Biochemist: We have two sequences on the table. The first is the target, the sugar-specific transcriptional regulator TrmB from Haloarchaeobius, possibly just one domain of it: MSTQRAVLRQTTEPIPAELTSPTAKLIYLYLDTTGQSTVDEMQQSLDIPKLALFSVLGSLTDTGLVECDGDCYAAS
The second is the starting binder, an antibody Fv with its VH and VL chains: VH: DVQLVESGGGLVQPGGSRKLSCSASGFTISDYLTHWVRQAPEKGLEWVAYISRRRNTTYYADTVKGRFTISRDDPKNTLFLQMTSLRSEDTAMYYCVRIFAVDINQIEMFWGQGTTLTVSS VL: DIVMTQATSSVPVTPGESVSISCRSSKSLSPEDPMISLYWFLQRPGQSPQLLIYRFSNRASGVPDRFSGSGSGTAFTLTISRLEAEDVGVYYCMQRYQRRSTFGAGTKLELK

Computed backbone of the complex, before any changes:
């Protein structure tokens, strides 16, 4: 975006309004930035226990903010 | 304030085609995961298809794969289901469905009133 | 696909009673697995289905606390305490595994 009015040409989508928890925001941004990731990769990269990841990913998947295919999760 | 209105049903012959529409009001359809679900007396409720918020993923039930296409016109705030090669088994009430979260631990689901498709000679 | 079975098709009920509706899955469903979810819906006569329970036991927005979901493995139960006349209709369970969802055949509650 080297040439223009940055205010009208955001290159980054805003965090969905329904994400109020810092942990949910972090996981969503991680997936949106990295493309797709496994739970093990998220645990290693974010230093979040698997039980917390499972809980948040389950909720994100139910809302349609995240999808899973095989072992991988991605922002959708 | 939130409303989903399905249309485009009616009577169609086997082998025919039909495009269902779902007009959304009171919200921006591209902010949500949206689905088509159908209900038939003999088969009950069946999930049919969904399209992701960014339209980068679509998914279909095996019973309709290759015959049905889900799509969205975001400027018109409208969801579609294009149906081809229709069979008598496709006869059902078709609903569009939006999932919404007030918070990730508090989910709402909103269903339209449905449109009836009848596939019969 | 995972088959969801609601063996009872109809249950006669009286307002004020507690009622339980059963649903069984052909495969074990673990609440800890983020790829899996379990839902309950009510369809009142002449209306579209309404979400009652998501992720096994969480009530959807606006759903009274007399509705509760429970169960594990392959056996799940929706319990309605102090049933009201407005609770009659057809109750469906549904599972989601990754991108696929399947419904039970439904259990109708009707006034005696």
């Amino acid at each position: 975006m080297s040439t223009q009015r940055a205010v009208l040409r955001q290159t980054t989508e805003p965090i969905p309004a329904e994400l109020t928890s810092p942990t949910a925001k972090l996981i969503y941004l991680y997936l949106d930035t990295t493309g797709q990731s496994t739970v093990d990769e998220m645990q290693q990269s974010l230093d979040i226990p698997k039980l917390a990841l499972f809980s948040v990913l389950g909720s994100l998947t139910d809302t349609g903010l995240v999808e899973c295919d095989g072992d991988c999760y991605a922002a959708s | 304030d939130v409303q989903l209105v399905e249309s485009g049903g009616g009577l169609v012959q086997p082998g025919g085609s039909r495009k269902l529409s779902c007009s959304a009001s009171g919200f921006t359809i591209s902010d949500y995961l949206t689905h088509w679900v159908r209900q038939a007396p003999e088969k009950g409720l069946e999930w049919v298809a969904y399209i992701s918020r960014r339209r980068n993923t679509t998914y279909y039930a095996d019973t309709v794969k290759g015959r049905f296409t889900i799509s969205r016109d975001d400027p018109k705030n409208t969801l579609f289901l294009q149906m081809t090669s229709l069979r008598s088994e496709d006869t059902a009430m078709y609903y569009c469905v939006r999932i919404f979260a007030v918070d990730i631990n508090q989910i709402e689901m909103f269903w339209g009133q449905g449109t009836t498709l009848t596939v019969s000679s | 696909d995972i088959v969801m079975t609601q063996a009872t098709s109809s249950v006669p009920v009286t307002p004020g009673e507690s009622v339980s509706i059963s649903c069984r899955s052909s495969k074990s469903l673990s609440p800890e697995d983020p790829m899996i979810s379990l839902y309950w819906f009510l369809q009142r006569p002449g209306q579209s289905p309404q979400l009652l329970i998501y992720r096994f036991s969480n009530r959807a927005s606006g759903v009274p606390d007399r509705f509760s979901g429970s169960g594990s493995g392959t056996a799940f139960t929706l319990t309605i305490s102090r049933l009201e006349a407005e609770d009659v209709g057809v109750y469906y369970c549904m599972q989601r595994y990754q991108r696929r969802s399947t419904f039970g055949a439904g259990t109708k509650l009707e006034l005696k």
What does the site look like?

Structural biologist: It is strongly acidic. The target offers Glu13, Glu18, Asp32, Asp62, Glu67 and Asp69, with a greasy patch at Phe54, Leu57 and Tyr73. In the starting pose, VH Arg54 forms salt bridges with target Glu13 and Asp32, while VH Arg53 reaches target Tyr28, Leu65 and Ser76. On the light chain, VL Arg55 and Arg96 both pair with target Asp62, VL Arg99 pairs with target Glu67, and VL Pro34 sits on the greasy patch. Keep in mind that all of this is computed: a model predicts the structures, and a score on the predicted interface, not a bench assay, decides what counts as better or worse. Residues are numbered sequentially along each chain.

Biochemist: Start with a mutant carrying VH N56D in CDR-H2 and VL Y54I in the framework. Asn56 only grazes target Ala75 and Ser76, and Tyr54 just brushes target Asp62. Is the predicted effect of the pair on affinity positive, negative, or null?

Structural biologist: Negative, by prediction, so the starting design remains the baseline. The model gives no reliable pose for this mutant, so its new contacts can't be read. One possible factor is that isoleucine lacks the polar hydroxyl that tyrosine offers near Asp62, but the two replacements can't be separated.

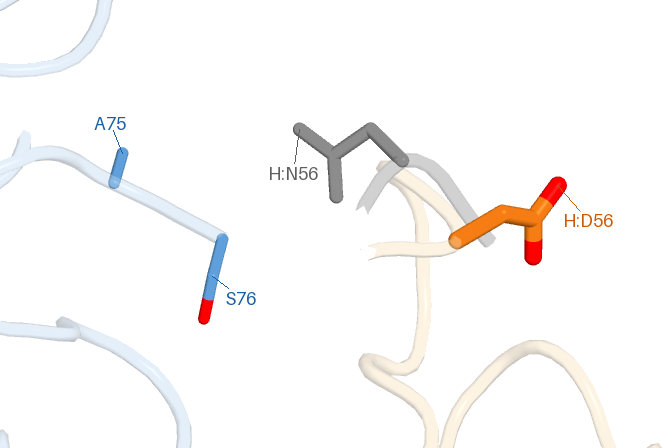
Close-up of VH N56D laid onto the earlier design's pose, with the old side chain in gray, the new one in orange, and target Ala75 and Ser76 in blue. These views use one predicted model apiece and draw its polar contacts as dashes; the text follows the consensus of the predictions, so the two can differ.

Biochemist: Next, VL P34I in CDR-L1 with VL R55Y in CDR-L2. Pro34 rests on target Phe54, Leu57 and Tyr73. Arg55 lies against Gly58 and Asp62 and has a salt bridge with Asp62. Give a verdict on predicted binding: tighter, looser, or same?

Structural biologist: Looser, and by a large margin in the prediction. The baseline is unchanged. Again there is no trustworthy pose to inspect. Tyrosine carries no positive charge, so it can't replace the salt bridge to Asp62, which probably hurts. How much P34I adds is unknown.

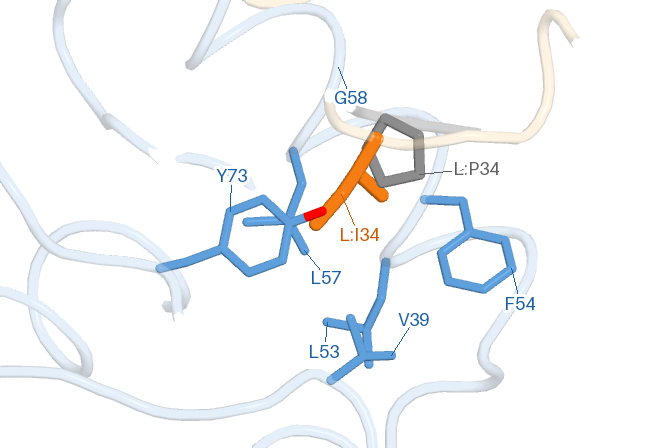
Close-up of VL P34I laid onto the earlier design's pose, near target Phe54, Leu57 and Tyr73.

Biochemist: Now two neighbors in CDR-L3, VL Q98E and R99Q. Gln98 touches target Cys68 and hydrogen-bonds to the backbone of Gly70. Arg99 has a salt bridge with Glu67 and also lies on Asp69. Rate the mutant as positive, negative, or null for predicted affinity.

Structural biologist: Positive, most likely, and it becomes the new baseline. Glu98 keeps the Cys68 contact and the hydrogen bond to the Gly70 backbone, although it now sits near the like charge of Asp69. Gln99 gives up the salt bridge but lies against Glu67 and hydrogen-bonds to the backbone of Cys68. Elsewhere, VH Ile99 loses its contact with Thr63. On charge alone I would not have expected a gain, and the contacts don't really explain it.

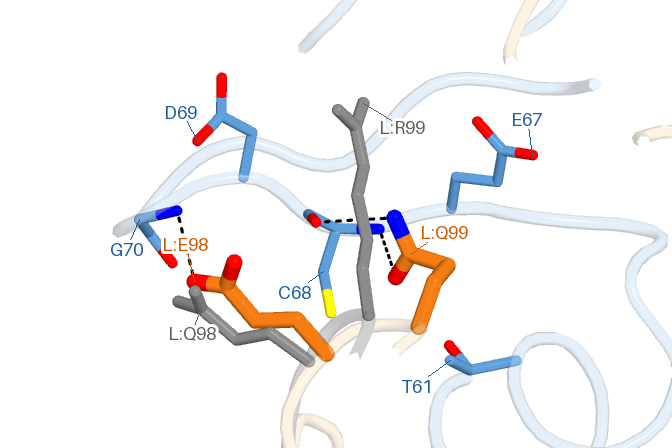
Close-up of VL Q98E and R99Q, with target Glu67, Cys68, Asp69 and Gly70.

Biochemist: On that baseline, take VH R54P in CDR-H2 and VH I104L in CDR-H3. Arg54 holds the salt bridges to target Glu13 and Asp32, hydrogen-bonds to Tyr28 and touches Ser76. Ile104 rests on Ser59 and Leu60. Suppose someone swapped in both. Would that be a predicted upgrade for binding?

Structural biologist: No, a downgrade, and a large one in the prediction. The baseline holds. The mutant's pose is too uncertain to read. Proline has no charge to offer Glu13 and Asp32, which is a likely contributor. I104L is a milder change, one greasy side chain for another, but nothing here shows that it is harmless.

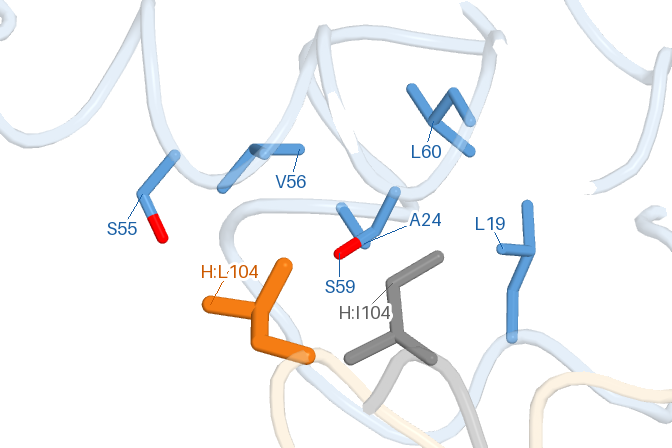
Close-up of VH I104L, with target Val56, Ser59 and Leu60.

Biochemist: Then VL D33F in CDR-L1 with VL R96L in CDR-L3. Asp33 only skims target Tyr73, while Arg96 touches Thr61 and has a salt bridge with Asp62. What's the predicted binding verdict?

Structural biologist: Unfavorable: weaker predicted binding, so the baseline stays. Phe33 finds no steady partner on the target. Leu96 still lies against Asp62, but a greasy side chain can't form a salt bridge, and that probably costs something. The rest of the interface shifts too. VH Tyr50 loses Glu67 and VH Ala101 loses Glu18, while VH Ile99, VH Ile104 and VL Tyr39 pick up contacts with Thr63, Val56 and Asp62.

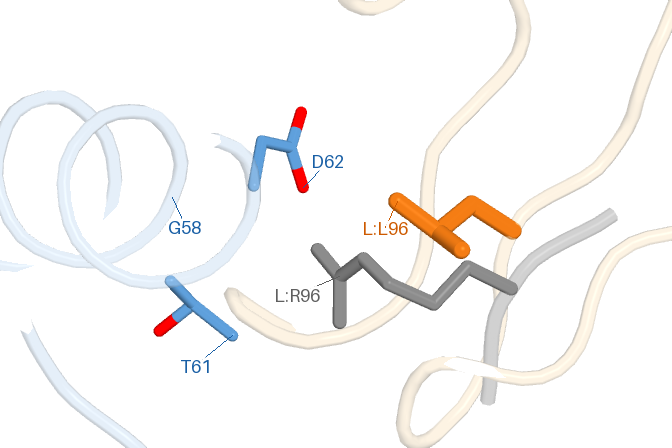
Close-up of VL R96L, with target Gly58, Thr61 and Asp62.

Biochemist: Back to VL Arg55, this time as R55T, together with VH Y59R in CDR-H2. Arg55 still has its salt bridge with target Asp62 and its contact with Gly58. Tyr59 sits at the edge of Glu67. Is predicted binding higher or lower after the change?

Structural biologist: Lower, by a wide margin in the prediction, and the baseline carries on. No dependable pose comes out. Threonine is short and neutral, so the loss of charge facing Asp62 is again a plausible cause. An arginine near Glu67 looks attractive on charge, yet it doesn't rescue this mutant.

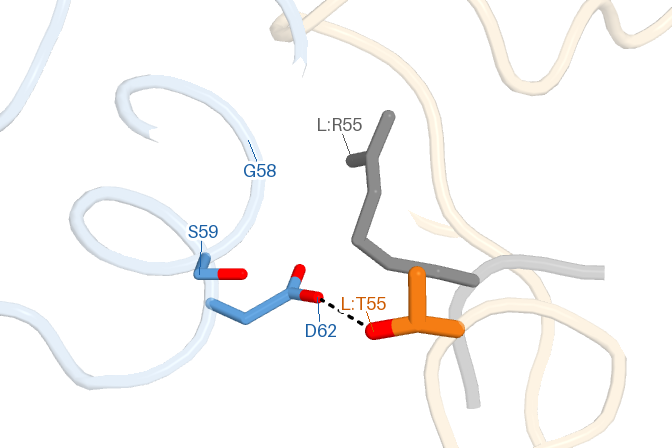
Close-up of VL R55T, with target Gly58, Ser59 and Asp62.

Biochemist: Try glutamine there instead, VL R55Q, paired with VH R53N in CDR-H2. The Arg55 contacts are as before. Arg53 hydrogen-bonds to target Tyr28 and to the backbone of Ser76, and lies on Leu65. Is the predicted effect on affinity positive, negative, or null?

Structural biologist: Negative, and strongly so by prediction. The baseline doesn't move. The new contacts can't be resolved. Glutamine is polar but uncharged, so polarity alone may not be enough opposite Asp62. Asn53 is also shorter than arginine, and the two effects remain tangled.

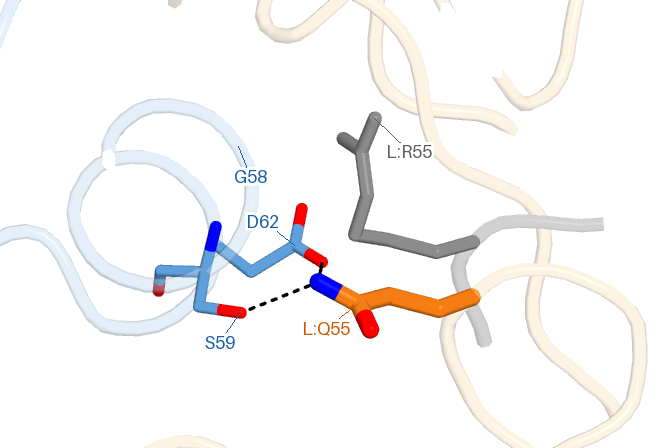
Close-up of VL R55Q, with target Gly58, Ser59 and Asp62.

Biochemist: Position 34 again, now VL P34L, with VH D103N in CDR-H3. Pro34 covers target Phe54, Leu57 and Tyr73, and Asp103 comes only marginally close to Glu18 and Thr20. Tighter, looser, or same predicted binding?

Structural biologist: Looser, with a large predicted loss, so we keep the baseline. There is no pose worth interpreting. Leucine is as greasy as this patch could ask for, so hydrophobic character alone doesn't seem to secure the position. Still, D103N came along with it, so the blame can't be assigned.

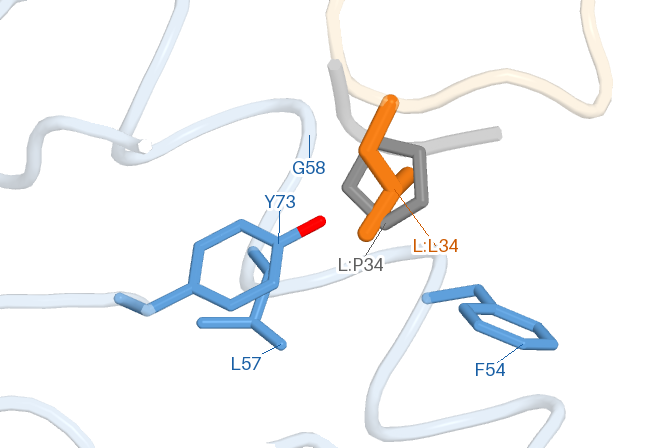
Close-up of VL P34L, with target Phe54, Leu57, Gly58 and Tyr73.

Biochemist: Consider VH Y50I in CDR-H2 with VL R96N in CDR-L3. Tyr50 lies on target Glu67 and hydrogen-bonds to it, and Arg96 pairs with Asp62 next to Thr61. Rate the mutant as positive, negative, or null for predicted affinity.

Structural biologist: Negative, most likely, and the predicted drop is large. The baseline is retained. The model can't place this mutant with confidence. Isoleucine can't hydrogen-bond to Glu67 through its side chain, and asparagine has no charge for Asp62, so both replacements are reasonable suspects.

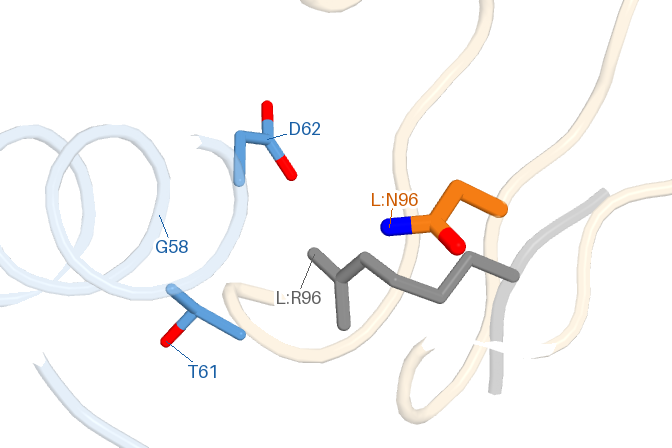
Close-up of VL R96N, with target Gly58, Thr61 and Asp62.

Biochemist: Two in CDR-H3 next, VH A101V and VH I104K. In the baseline Ala101 touches target Glu18 and Thr63, and Ile104 sits on Ser59 and Leu60. Would swapping these in be a predicted upgrade?

Structural biologist: No, a downgrade in the prediction, and the baseline stands. Val101 keeps Thr63 but loses Glu18, and Lys104 has no steady contact at all. A charged lysine is probably a poor match for a spot beside Leu60, though A101V may contribute too.

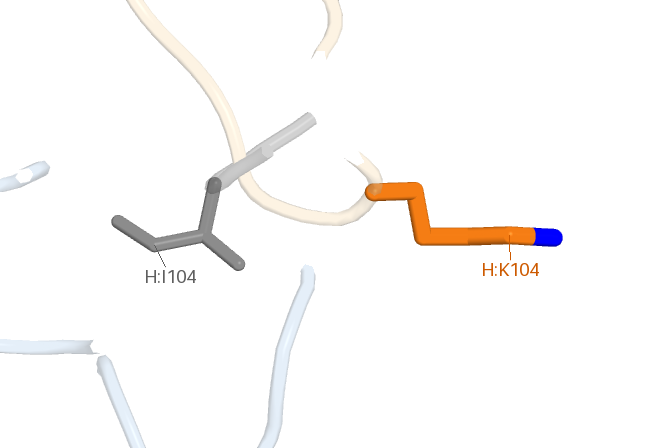
Close-up of VH I104K, with the old binder laid onto the new pose and no target residue close enough to be drawn.

Biochemist: Now VH I99V in CDR-H3 with VL M35T in CDR-L1. Ile99 hardly meets target Asp62 and Thr63, while Met35 lies on Cys68 and Gly70. What's the predicted binding verdict?

Structural biologist: Favorable: stronger predicted binding, and this mutant becomes the baseline. Val99 settles against Thr63. Thr35 keeps Cys68 but lets go of Gly70. Both side chains are smaller than the ones they replace, so bulk doesn't appear essential at either position. The contacts don't say which replacement helps.

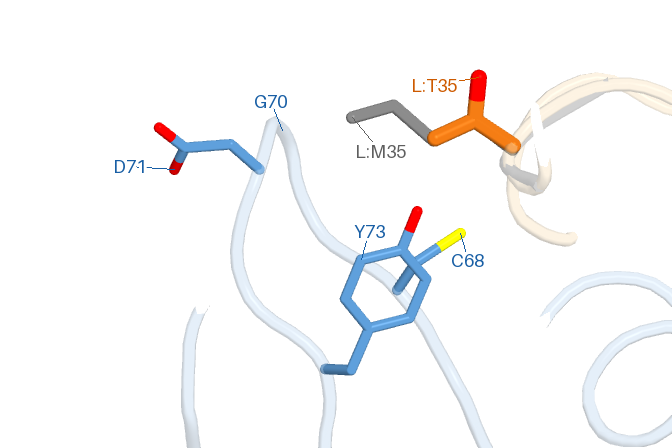
Close-up of VL M35T, with target Cys68, Gly70 and Tyr73.

Biochemist: From there, VL T35R changes the same CDR-L1 position again, and VH V102E joins it in CDR-H3. Thr35 touches target Cys68, and Val102 only skirts Ala17, Glu18 and Thr20. Is predicted binding higher or lower?

Structural biologist: Higher, by prediction, and we have a new baseline. Arg35 stays on Cys68, and Glu102 remains at the fringe of Glu18 and Thr20. VL Arg55 gains a hydrogen bond to the backbone of Gly58, but VH Ile104 loses its contact with Ser59 and its backbone hydrogen bond with Glu18, and VH Ile107 loses Thr63. A positive charge may suit this acidic surface in general, but the contact changes are mixed and don't settle it.

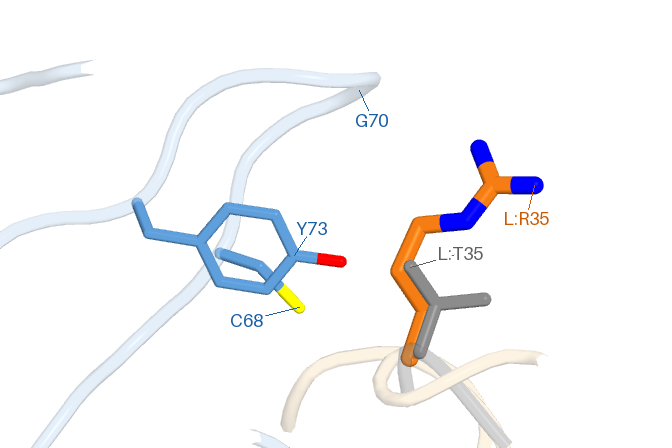
Close-up of VL T35R, with target Cys68, Gly70 and Tyr73.

Biochemist: VH Y59R returns on this baseline, now with VL S37D in CDR-L1. Tyr59 now hydrogen-bonds to target Glu67, and Ser37 hydrogen-bonds to Asp62. Is the predicted effect on affinity positive, negative, or null?

Structural biologist: Negative, by prediction, so the baseline is kept. Arg59 finds no steady contact, and the hydrogen bond to Glu67 goes with the tyrosine. Asp37 lies against Asp62, where two negative charges probably repel. Either replacement could be responsible.

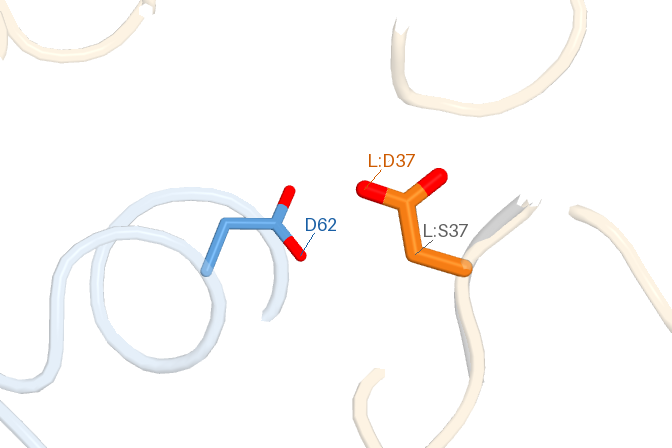
Close-up of VL S37D, with target Asp62.

Biochemist: Then VH E108Q in CDR-H3 and VL E32Y in CDR-L1. Glu108 has no steady contact with the target, and Glu32 only grazes Phe54. Tighter, looser, or same predicted binding?

Structural biologist: Same, as far as the prediction can tell, and the baseline stays. Gln108 is still without a partner, and Tyr32 still only grazes Phe54. With so little contact before or after, a flat result is unsurprising.

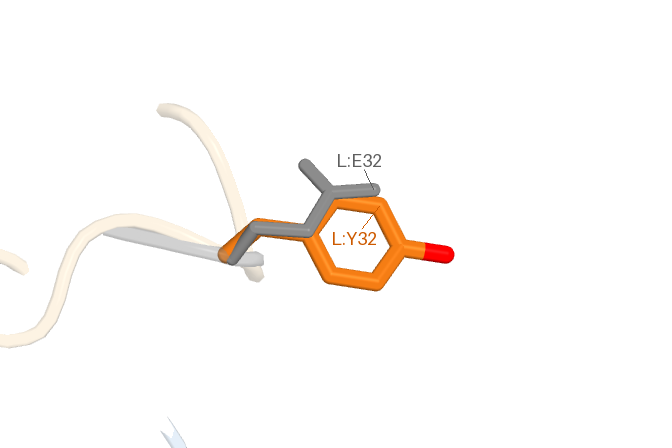
Close-up of VL E32Y, with no target residue close enough to be drawn.

Biochemist: VH S52E in CDR-H2 with VL Y39G in CDR-L1. Ser52 sits lightly against target Glu67 and Ser76, and Tyr39 hydrogen-bonds to Asp62. Rate the mutant as positive, negative, or null for predicted affinity.

Structural biologist: Negative, most likely, with a large predicted loss. The baseline is unaffected. The pose is unreliable. Glycine has no side chain with which to hold Asp62, and a glutamate beside Glu67 would put like charges together, so either could do damage.

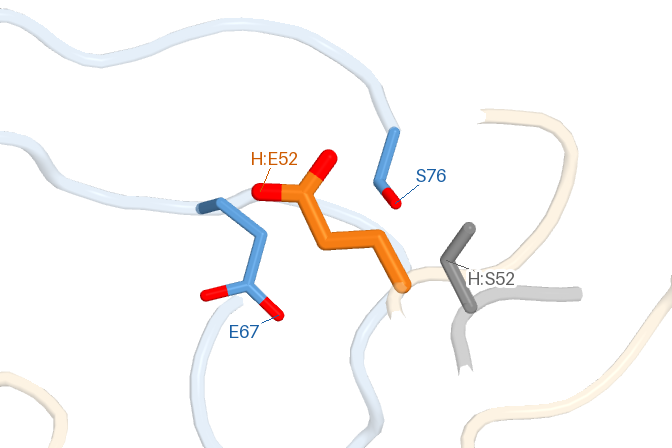
Close-up of VH S52E, with target Glu67 and Ser76.

Biochemist: VH T57N in CDR-H2, again with VL E32Y. Thr57 lies on target Glu67 and hydrogen-bonds to it, while Glu32 grazes Phe54. Would that be a predicted upgrade?

Structural biologist: No, more of a wash in the prediction, and the baseline remains. Asn57 keeps both the contact and the hydrogen bond to Glu67, as one small polar side chain standing in for another plausibly would. Tyr32 only adds a light touch on Leu51.

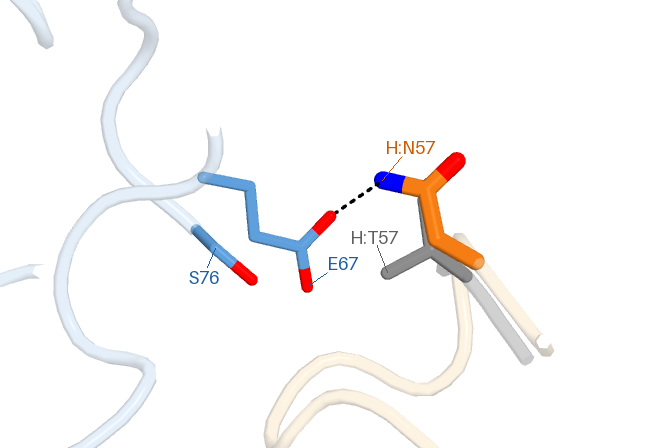
Close-up of VH T57N, with target Glu67 and Ser76.

Biochemist: And VH F100S in CDR-H3, with VL E32Y once more. Phe100 merely brushes target Glu18, and Glu32 is at Phe54 as before. What's the predicted binding verdict?

Structural biologist: Indifferent: no real change predicted, so the baseline is not replaced. Ser100 lightly meets Glu18 and Thr63. Nearby, VH Tyr32 comes to rest on Glu18, and the backbone of VH Ala101 hydrogen-bonds to it. Phe100 had little contact to lose, which probably explains why its aromatic ring isn't missed.

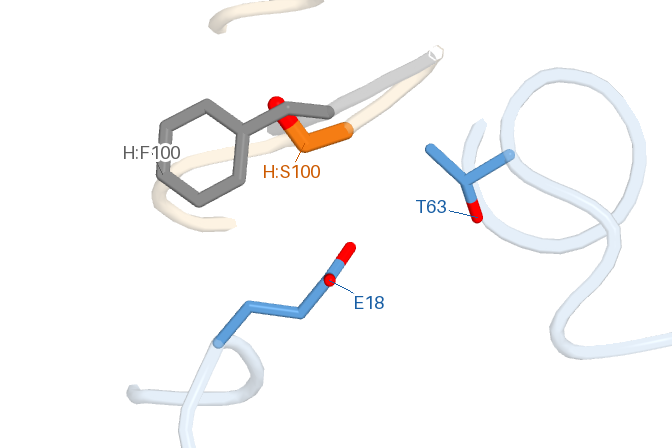
Close-up of VH F100S, with target Glu18 and Thr63.

Biochemist: So which design is best overall?

Structural biologist: The mutant that brought in V102E and T35R. Relative to the start it carries VH I99V and V102E, and VL M35R, Q98E and R99Q. Its predicted binding is far better than the starting design's, and its predicted interface is confident. VH and VL of the final design: VH: DVQLVESGGGLVQPGGSRKLSCSASGFTISDYLTHWVRQAPEKGLEWVAYISRRRNTTYYADTVKGRFTISRDDPKNTLFLQMTSLRSEDTAMYYCVRVFAEDINQIEMFWGQGTTLTVSS VL: DIVMTQATSSVPVTPGESVSISCRSSKSLSPEDPRISLYWFLQRPGQSPQLLIYRFSNRASGVPDRFSGSGSGTAFTLTISRLEAEDVGVYYCMQRYEQRSTFGAGTKLELK

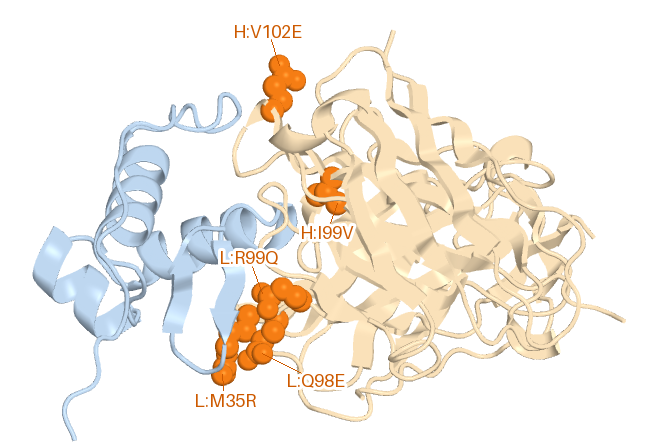
The whole final complex, with the target in pale blue, the binder in pale orange, and the side chains that differ from the start as orange spheres.

Biochemist: What does this target want from a binder?

Structural biologist: The predictions favor positive charge opposite target Asp62. VL Arg55 is the clearest case: tyrosine, threonine and glutamine all come with large predicted losses, though always alongside a second replacement. VL Arg96 looks similar, since leucine and asparagine both accompany losses. VH Arg54, facing Glu13 and Asp32, and VH Arg53, near Tyr28 and Ser76, also look worth keeping, on the evidence of one paired mutant each.

Around those arginines, the predictions favor polar side chains that can hydrogen-bond to the acids: VH Tyr50, Tyr59 and Thr57 at Glu67, and VL Ser37 and Tyr39 at Asp62. Position 57 also accepts asparagine. VL Pro34 is best left on the Phe54, Leu57 and Tyr73 patch, because isoleucine and leucine both appear in much weaker mutants. VH Ile104 is best kept as well, with the same caution about paired changes.

Biochemist: And what should a designer avoid?

Structural biologist: Avoid neutralizing the arginines that face acids, and be wary of placing new acids close to Asp62 or Glu67. That second point isn't absolute, because Glu98 sits near Asp69 in the best design. Nor is a new arginine always welcome: VL Arg35 arrives with a gain, while VH Arg59 appears only in weaker mutants. Positions with little contact, such as VL 32 and VH 100 and 108, look tolerant, so they offer freedom more than predicted affinity.